# Exploring substitutions in a nanobody against a bacterial Hsp90 activator homologue

The target is a bacterial Activator of Hsp90 ATPase homologue 1/2-like C-terminal domain-containing protein.

Target sequence: MTTKSEKPVHVYRVHIKATPEAVWDAITKPEWIERYGYCARAEYDLRPGGKYQAFANTEMAQHGGPNVIIDGEVIEADPPRKLVQTWRILWDPEMKEEGFRRLTWEIEVSPYGITSLTVTHEVGDAPKTAAITSGAIKEAGGGWSYILSDLKTLLETGKTLSAA

Starting nanobody, numbered sequentially along the chain: EVQLVESGGGLVQPGRSLTLSCAASGFTLSGNETGWYRQAPGKQRELVAAIKDGVTNYADSVKGRFTISRDNAKNSIYLQMNSLRPEDTALYYCALKISFRAGPHGILMGYWGQGTQVTVSS

Co-folded model of the target and the binder:
Amino acid sequence: MTTKSEKPVHVYRVHIKATPEAVWDAITKPEWIERYGYCARAEYDLRPGGKYQAFANTEMAQHGGPNVIIDGEVIEADPPRKLVQTWRILWDPEMKEEGFRRLTWEIEVSPYGITSLTVTHEVGDAPKTAAITSGAIKEAGGGWSYILSDLKTLLETGKTLSAA
Amino acid sequence: EVQLVESGGGLVQPGRSLTLSCAASGFTLSGNETGWYRQAPGKQRELVAAIKDGVTNYADSVKGRFTISRDNAKNSIYLQMNSLRPEDTALYYCALKISFRAGPHGILMGYWGQGTQVTVSS
Repeated sequence: MTTKSEKPVHVYRVHIKATPEAVWDAITKPEWIERYGYCARAEYDLRPGGKYQAFANTEMAQHGGPNVIIDGEVIEADPPRKLVQTWRILWDPEMKEEGFRRLTWEIEVSPYGITSLTVTHEVGDAPKTAAITSGAIKEAGGGWSYILSDLKTLLETGKTLSAA
Repeated sequence: EVQLVESGGGLVQPGRSLTLSCAASGFTLSGNETGWYRQAPGKQRELVAAIKDGVTNYADSVKGRFTISRDNAKNSIYLQMNSLRPEDTALYYCALKISFRAGPHGILMGYWGQGTQVTVSS
């Protein structure tokens, strides 16, 4: 009989003219993370059970939102290849109530030295989180697709999309 | 600090009416999406009614029975609930959604109050 439903898993992949180590640093180091996407400060304790937190940028703070805007826990860290974590948006109570979802970053290099970055986001039973991170909400940003495009542009040119 | 304070909940018999009120402070309701959500025990929070730019939106289960209104001078919204049914029993939350720009990105942040209990039973 026909399958009733499947829990969505969203997969985003970009190809970056940069080393796997540079891509890893841009994902995990606070001084890089604040330079693209939402330009938020974020910190990892890169070990199993380690804490992940992202903090409000200036504009979000001016609107009275929470200081910690995303939180989670590191499940696996295998630099420069793989990071598995939980991930939860805190700036909206509906998304906070949807809870932690698994987020996986995978970095592979081709024989030609092009780095593939794949983000896998398990968003089953989290429709608001899925809508925000897929870029479906008009009043919000472009989600993972924009964030990864911005990261690629930063690593390849030294500037983000808005600065180019 | 944004604060939303709901009031007007209580125990009522089926068929009766209640009016819920929500007073906002720390941010203006006008110009933003505001509304009411509810959560019954063991269920997910669901939209009941919302208003943005004079346009209202209602859950199918409450259309024709519930009416949302906004008083900009009091920075308050209201939910008139008529013909109440046992299935309307829930914790009712006032909500505010704020959209703003953070550089090239839009941000949509949400705020909820503590909620007010509505119980419909004989």

All structures and outcomes here come from comparing computed predictions, and none has been measured.

## Mutant 1: L108W

In the binder's CDR3 loop, L108 rests against target A140, and its backbone hydrogen-bonds to target W91. Which should bind more tightly, L108W or the template (the best design so far, here the starting sequence)?

Result: The template, by a wide predicted margin. The mutant cannot be placed reliably on the target, perhaps because tryptophan is too bulky here.

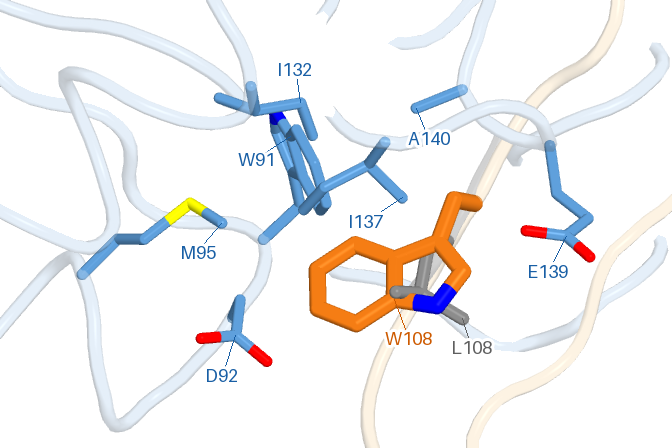
L108W near target W91 and A140, with the old side chain gray, the new one orange and target residues blue. Dashes in these pictures mark polar contacts in a single prediction; some don't hold up in repeat predictions, and the text doesn't count them.

## Mutant 2: P104S and G110R

Binder P104 touches target S162, while the G110 backbone hydrogen-bonds to target W91 and D92. In which direction do P104S and G110R together move affinity?

Result: Neither; predicted affinity is about unchanged, and the template stays. S104 hydrogen-bonds to target G37, Y146 and D150, but R110 only grazes the target, and binder K97 trades its salt bridges to target D92 and E94 for one to E139. Gains and losses may cancel.

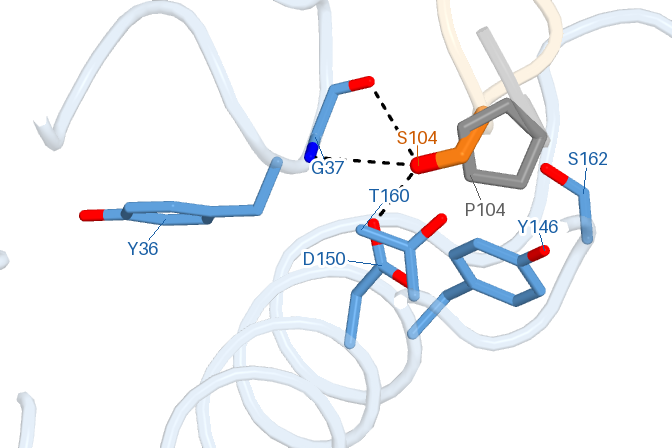
P104S near target G37, Y146 and D150, with the old binder laid onto the new pose.

## Mutant 3: G110M

Binder G110 lies backbone to backbone with target W91. Does G110M make the nanobody stickier?

Result: No, it is predicted to be far less sticky. No dependable binding arrangement emerges, possibly because a side chain obstructs that close approach and nothing compensates.

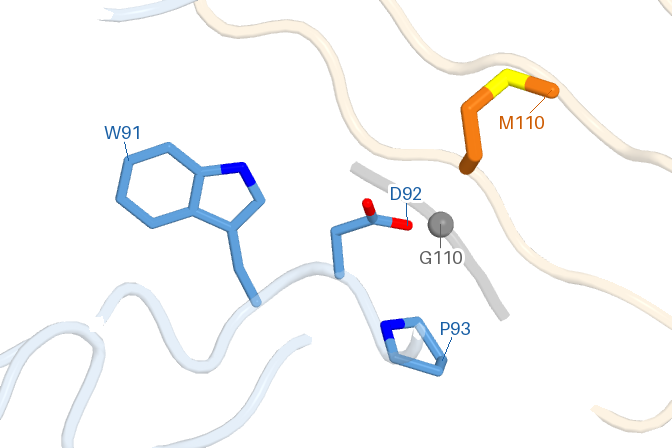
G110M beside target W91, D92 and P93.

## Mutant 4: H105Q

In CDR3, H105 sits against target G37, Y38 and Y146 and hydrogen-bonds to the G37 backbone. How would binding shift with H105Q?

Result: It is predicted to strengthen, and this mutant becomes the template. Q105 keeps those neighbours but bonds to the backbone of target G142, while binder I107 gains contact with target W91. The flexible amide may suit this glycine-rich stretch better than a ring.

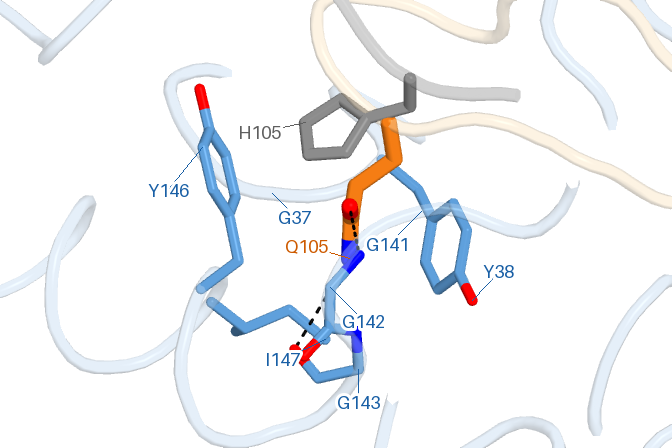
H105Q among target G37, Y38, G142 and Y146.

## Mutant 5: M109T

Binder M109, also in CDR3, leans on target G65 and W91. Does M109T make a better or a worse binder?

Result: A far worse one in the prediction, with no trustworthy placement. Short, polar threonine probably cannot cover the tryptophan as methionine does.

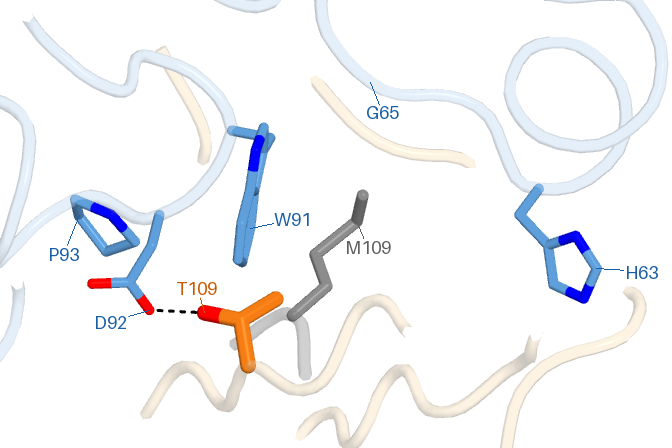
M109T near target H63, G65 and W91.

## Mutant 6: G110A

In this template, the G110 backbone hydrogen-bonds to target D92. Which holds the target more tightly, G110A or the template?

Result: The template is expected to. A110 only brushes D92, and binder W112 loses its hydrogen bond to that residue. Even a methyl group seems to disturb the fit.

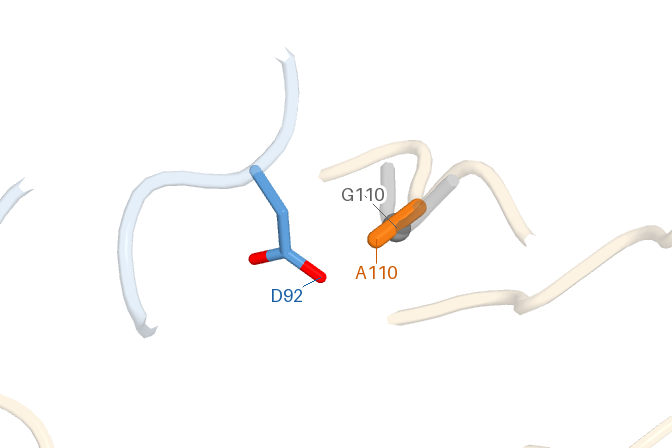
G110A beside target D92.

## Mutant 7: K97H

At the base of CDR3, K97 forms salt bridges with target D92 and E94. Which way does K97H send affinity?

Result: Downward, as modelled. H97 hydrogen-bonds to target K128 instead. Being shorter and mostly neutral, histidine is probably a poor partner for the acidic pair.

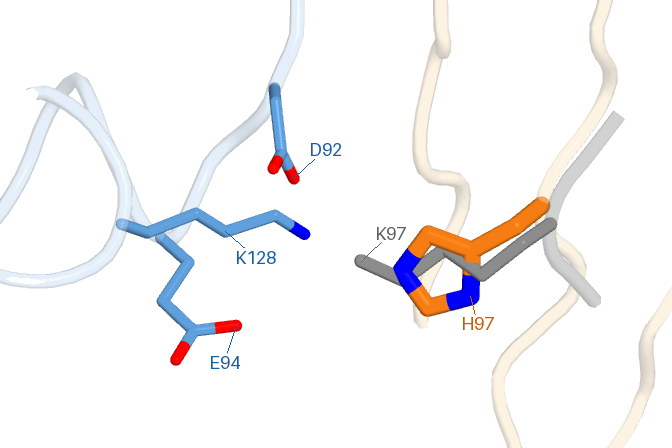
K97H with target D92, E94 and K128.

## Mutant 8: Q105H and I107V

Binder Q105 bonds to the target's G142 backbone, and I107 nestles against target Y38, M60 and W91. Do Q105H and I107V make the binder stickier?

Result: No, it is computed to be less sticky. H105 bonds to target G37 in place of G142, and V107 reaches only Y38. Undoing the helpful H105Q could explain the drop, so valine's share is unclear.

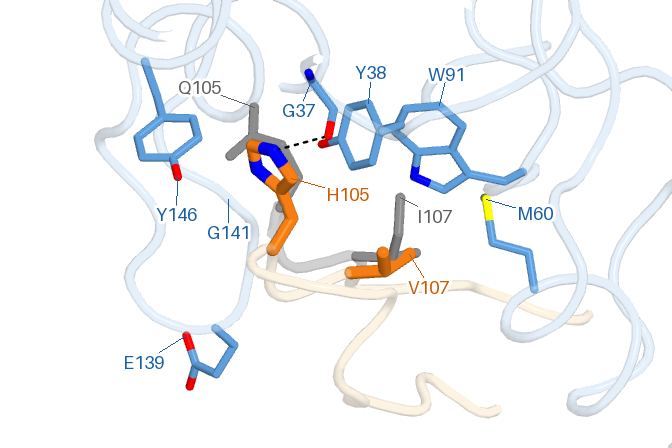
Q105H and I107V near target G37, Y38, M60 and W91.

## Mutant 9: F100L and Q105H

In CDR3, F100 lies against M60 and H63 on a target helix, while Q105 bonds to target G142. What happens to binding with F100L and Q105H?

Result: It is predicted to strengthen, and both enter the template. L100 adds contact with target E59, and H105 gives up the G142 bond. Binder R101 gains backbone hydrogen bonds to target N57 and E59, as does binder V2 to target H63. Only F100L separates this mutant from the start, so leucine earns the credit, perhaps by letting the binder settle closer to the helix.

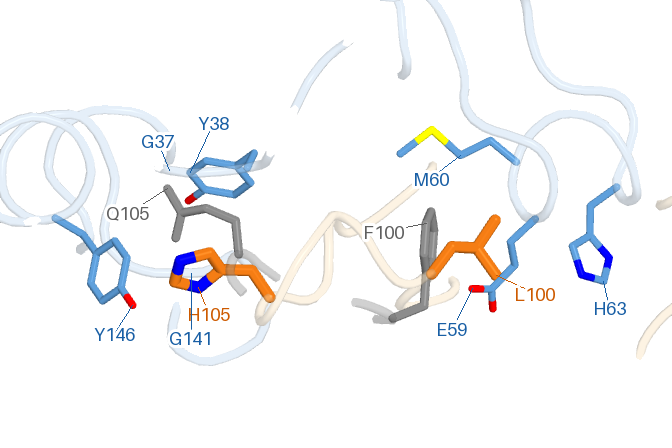
F100L and Q105H with target E59, M60, H63, Y38 and Y146.

## Mutant 10: H105R

Binder H105 now touches target Y38, G141 and Y146. Would you judge H105R a better or a worse binder?

Result: Neither; predicted binding is comparable, and the template stays. R105 keeps those contacts and bonds to the G141 backbone, but lost framework contacts with target D92, P93 and E94 may offset this.

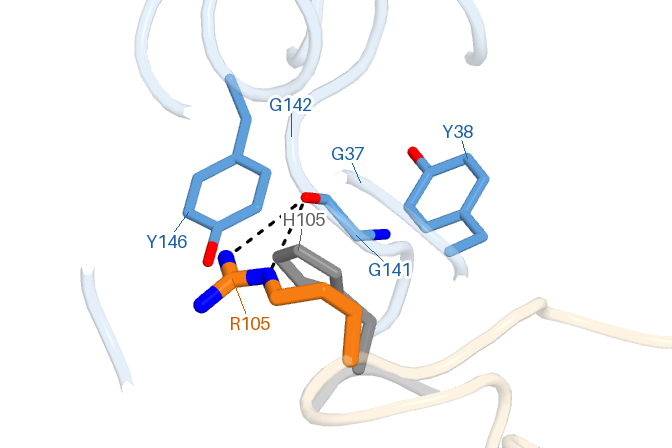
H105R among target Y38, G141 and Y146.

## Mutant 11: R101Y and G110N

Through their backbones, binder R101 bonds to target N57 and E59, and binder G110 to target W91. Which binds more tightly, the template or the mutant with R101Y and G110N?

Result: The template, by far, in the prediction. The mutant finds no convincing position on the target. G110M and G110A cast suspicion on G110N, but the two substitutions cannot be separated here.

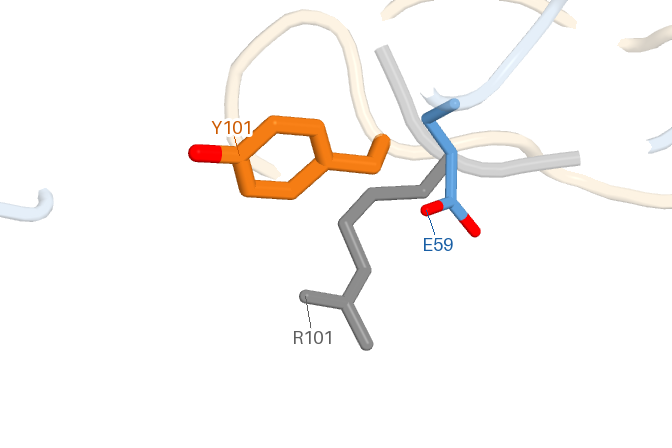
R101Y beside target E59.

## Mutant 12: K97V

Binder K97 still pairs with target D92 and E94. In which direction does K97V shift affinity?

Result: Sharply downward, as computed. V97 makes no lasting target contact, and framework Q39 and R45 lose contacts with target E97. Removing the positive charge probably loosens this side of the interface.

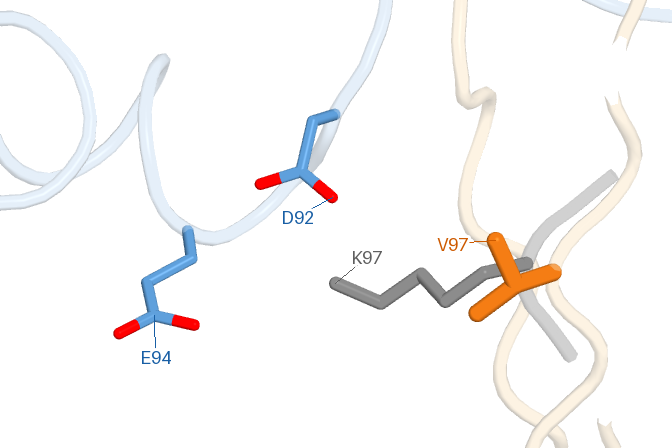
K97V near target D92 and E94.

## Mutant 13: Y111L

At the end of CDR3, Y111 rests on target H63. Is the binder stickier with Y111L?

Result: No, it is expected to be less sticky. L111 merely skims target H63 and G64, and binder V2 loses its backbone bond to H63. Leucine may lack the reach and flat face needed here.

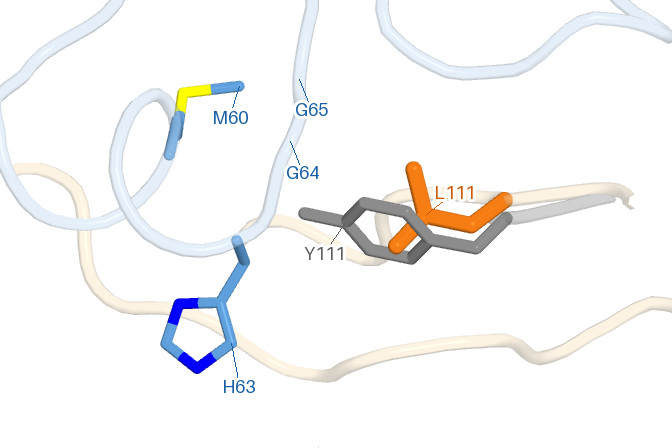
Y111L near target H63 and G64.

## Mutant 14: H105Q

With L100 in the template, binder H105 contacts target Y38, G141 and Y146. How would binding respond to H105Q now?

Result: It is predicted to strengthen, and the template takes on the substitution. Q105 retains those contacts and again bonds to the target's G142 backbone, a plausible source of the gain. Binder S99 and Y111 also gain bonds to the backbones of target E139 and G64, respectively.

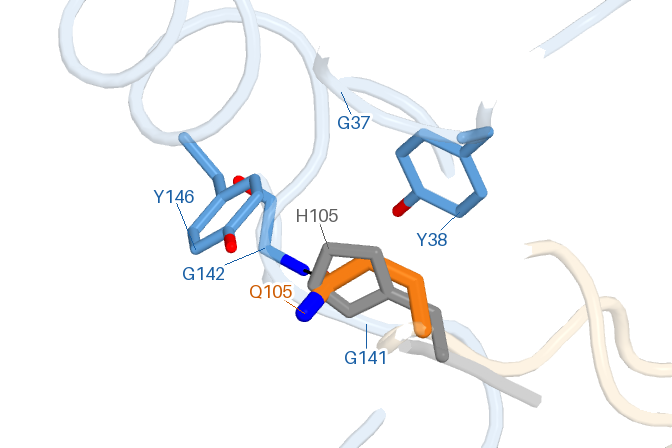
H105Q among target Y38, G141, G142 and Y146.

## Mutant 15: S99K

In CDR3, S99 touches target E139 and hydrogen-bonds to its backbone. Does S99K give a better or a worse binder?

Result: Neither; modelled binding is similar, so the template keeps serine. K99 touches E139 without a hydrogen bond or salt bridge, suggesting that serine's bond is dispensable and a nearby opposite charge is no guarantee of gain.

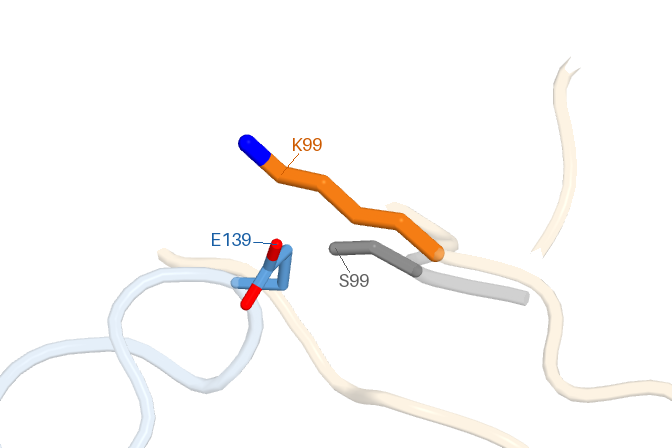
S99K beside target E139.

## Mutant 16: I107M and L108Y

Binder I107 contacts target Y38, M60 and W91, and the L108 backbone bonds to W91. Does the template or the mutant with I107M and L108Y bind more tightly?

Result: The template is predicted to. M107 exchanges target Y38 for I69, and Y108 spreads over target I137, E139 and A140, but binder V2 and F27 leave target H63. Either substitution may nudge the binder away from that helix.

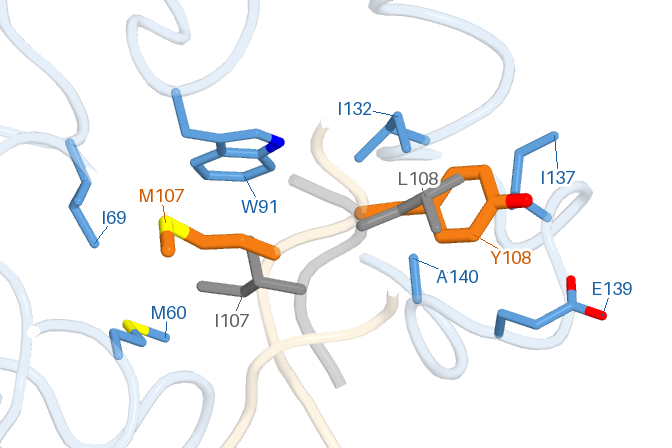
I107M and L108Y near target M60, I69, W91, I137 and A140.

## Mutant 17: N32H and L100F

In CDR1, N32 has no persistent target contact, while binder L100 meets target E59, M60 and H63. Which way do N32H and L100F move affinity?

Result: Downward, according to the prediction. H32 likewise has no steady partner, F100 misses E59, and binder V2 and F27 lose target H63. Reversing F100L is the likelier cause, although N32H may contribute.

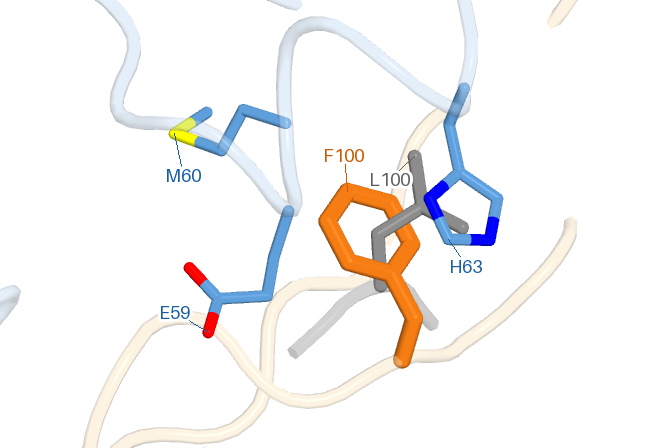
L100F against target E59, M60 and H63.

## Mutant 18: I107V

Binder I107 sits among target Y38, M60 and W91. Does I107V alone make the binder stickier?

Result: No, it is predicted to be about equally sticky, and the template stays. V107 keeps the same partners, so isoleucine's extra carbon seems unimportant here. This points to Q105H as the main cost in mutant 8.

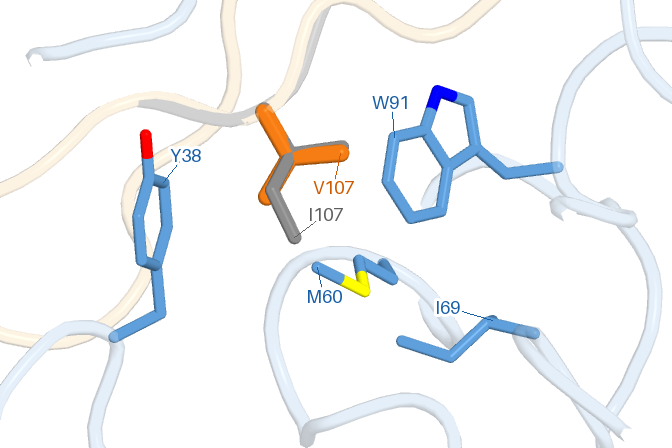
I107V among target Y38, M60, I69 and W91.

## What this target wants from a binder

The best design is mutant 14, which carries F100L and H105Q and is predicted to bind far better than the start.

Final sequence: EVQLVESGGGLVQPGRSLTLSCAASGFTLSGNETGWYRQAPGKQRELVAAIKDGVTNYADSVKGRFTISRDNAKNSIYLQMNSLRPEDTALYYCALKISLRAGPQGILMGYWGQGTQVTVSS

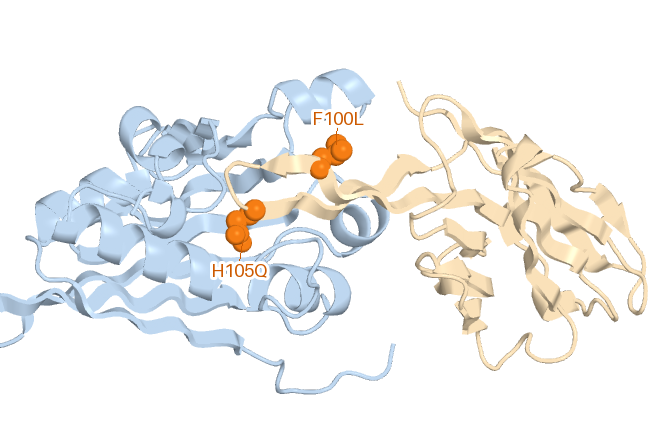
The final complex, with the target pale blue, the binder pale orange and the F100L and H105Q side chains as orange spheres.

CDR3 carries most of the interface. The predictions favor leucine over phenylalanine at binder position 100, against the target helix bearing E59, M60 and H63. At 105 they favor glutamine, which reaches the target's G142 backbone, over histidine or arginine.

They also favor keeping a positive lysine at 97 for target D92 and E94, a long nonpolar methionine at 109 against target W91, and an aromatic tyrosine at 111 against target H63. Position 107 accepts either isoleucine or valine, and 99 either serine or lysine.

The predictions argue against tryptophan in place of binder L108, and tyrosine there is suspect too. Position 110, whose backbone meets target W91, is best left as glycine: the only replacement tolerated is arginine alongside P104S, and that pair brings no predicted gain.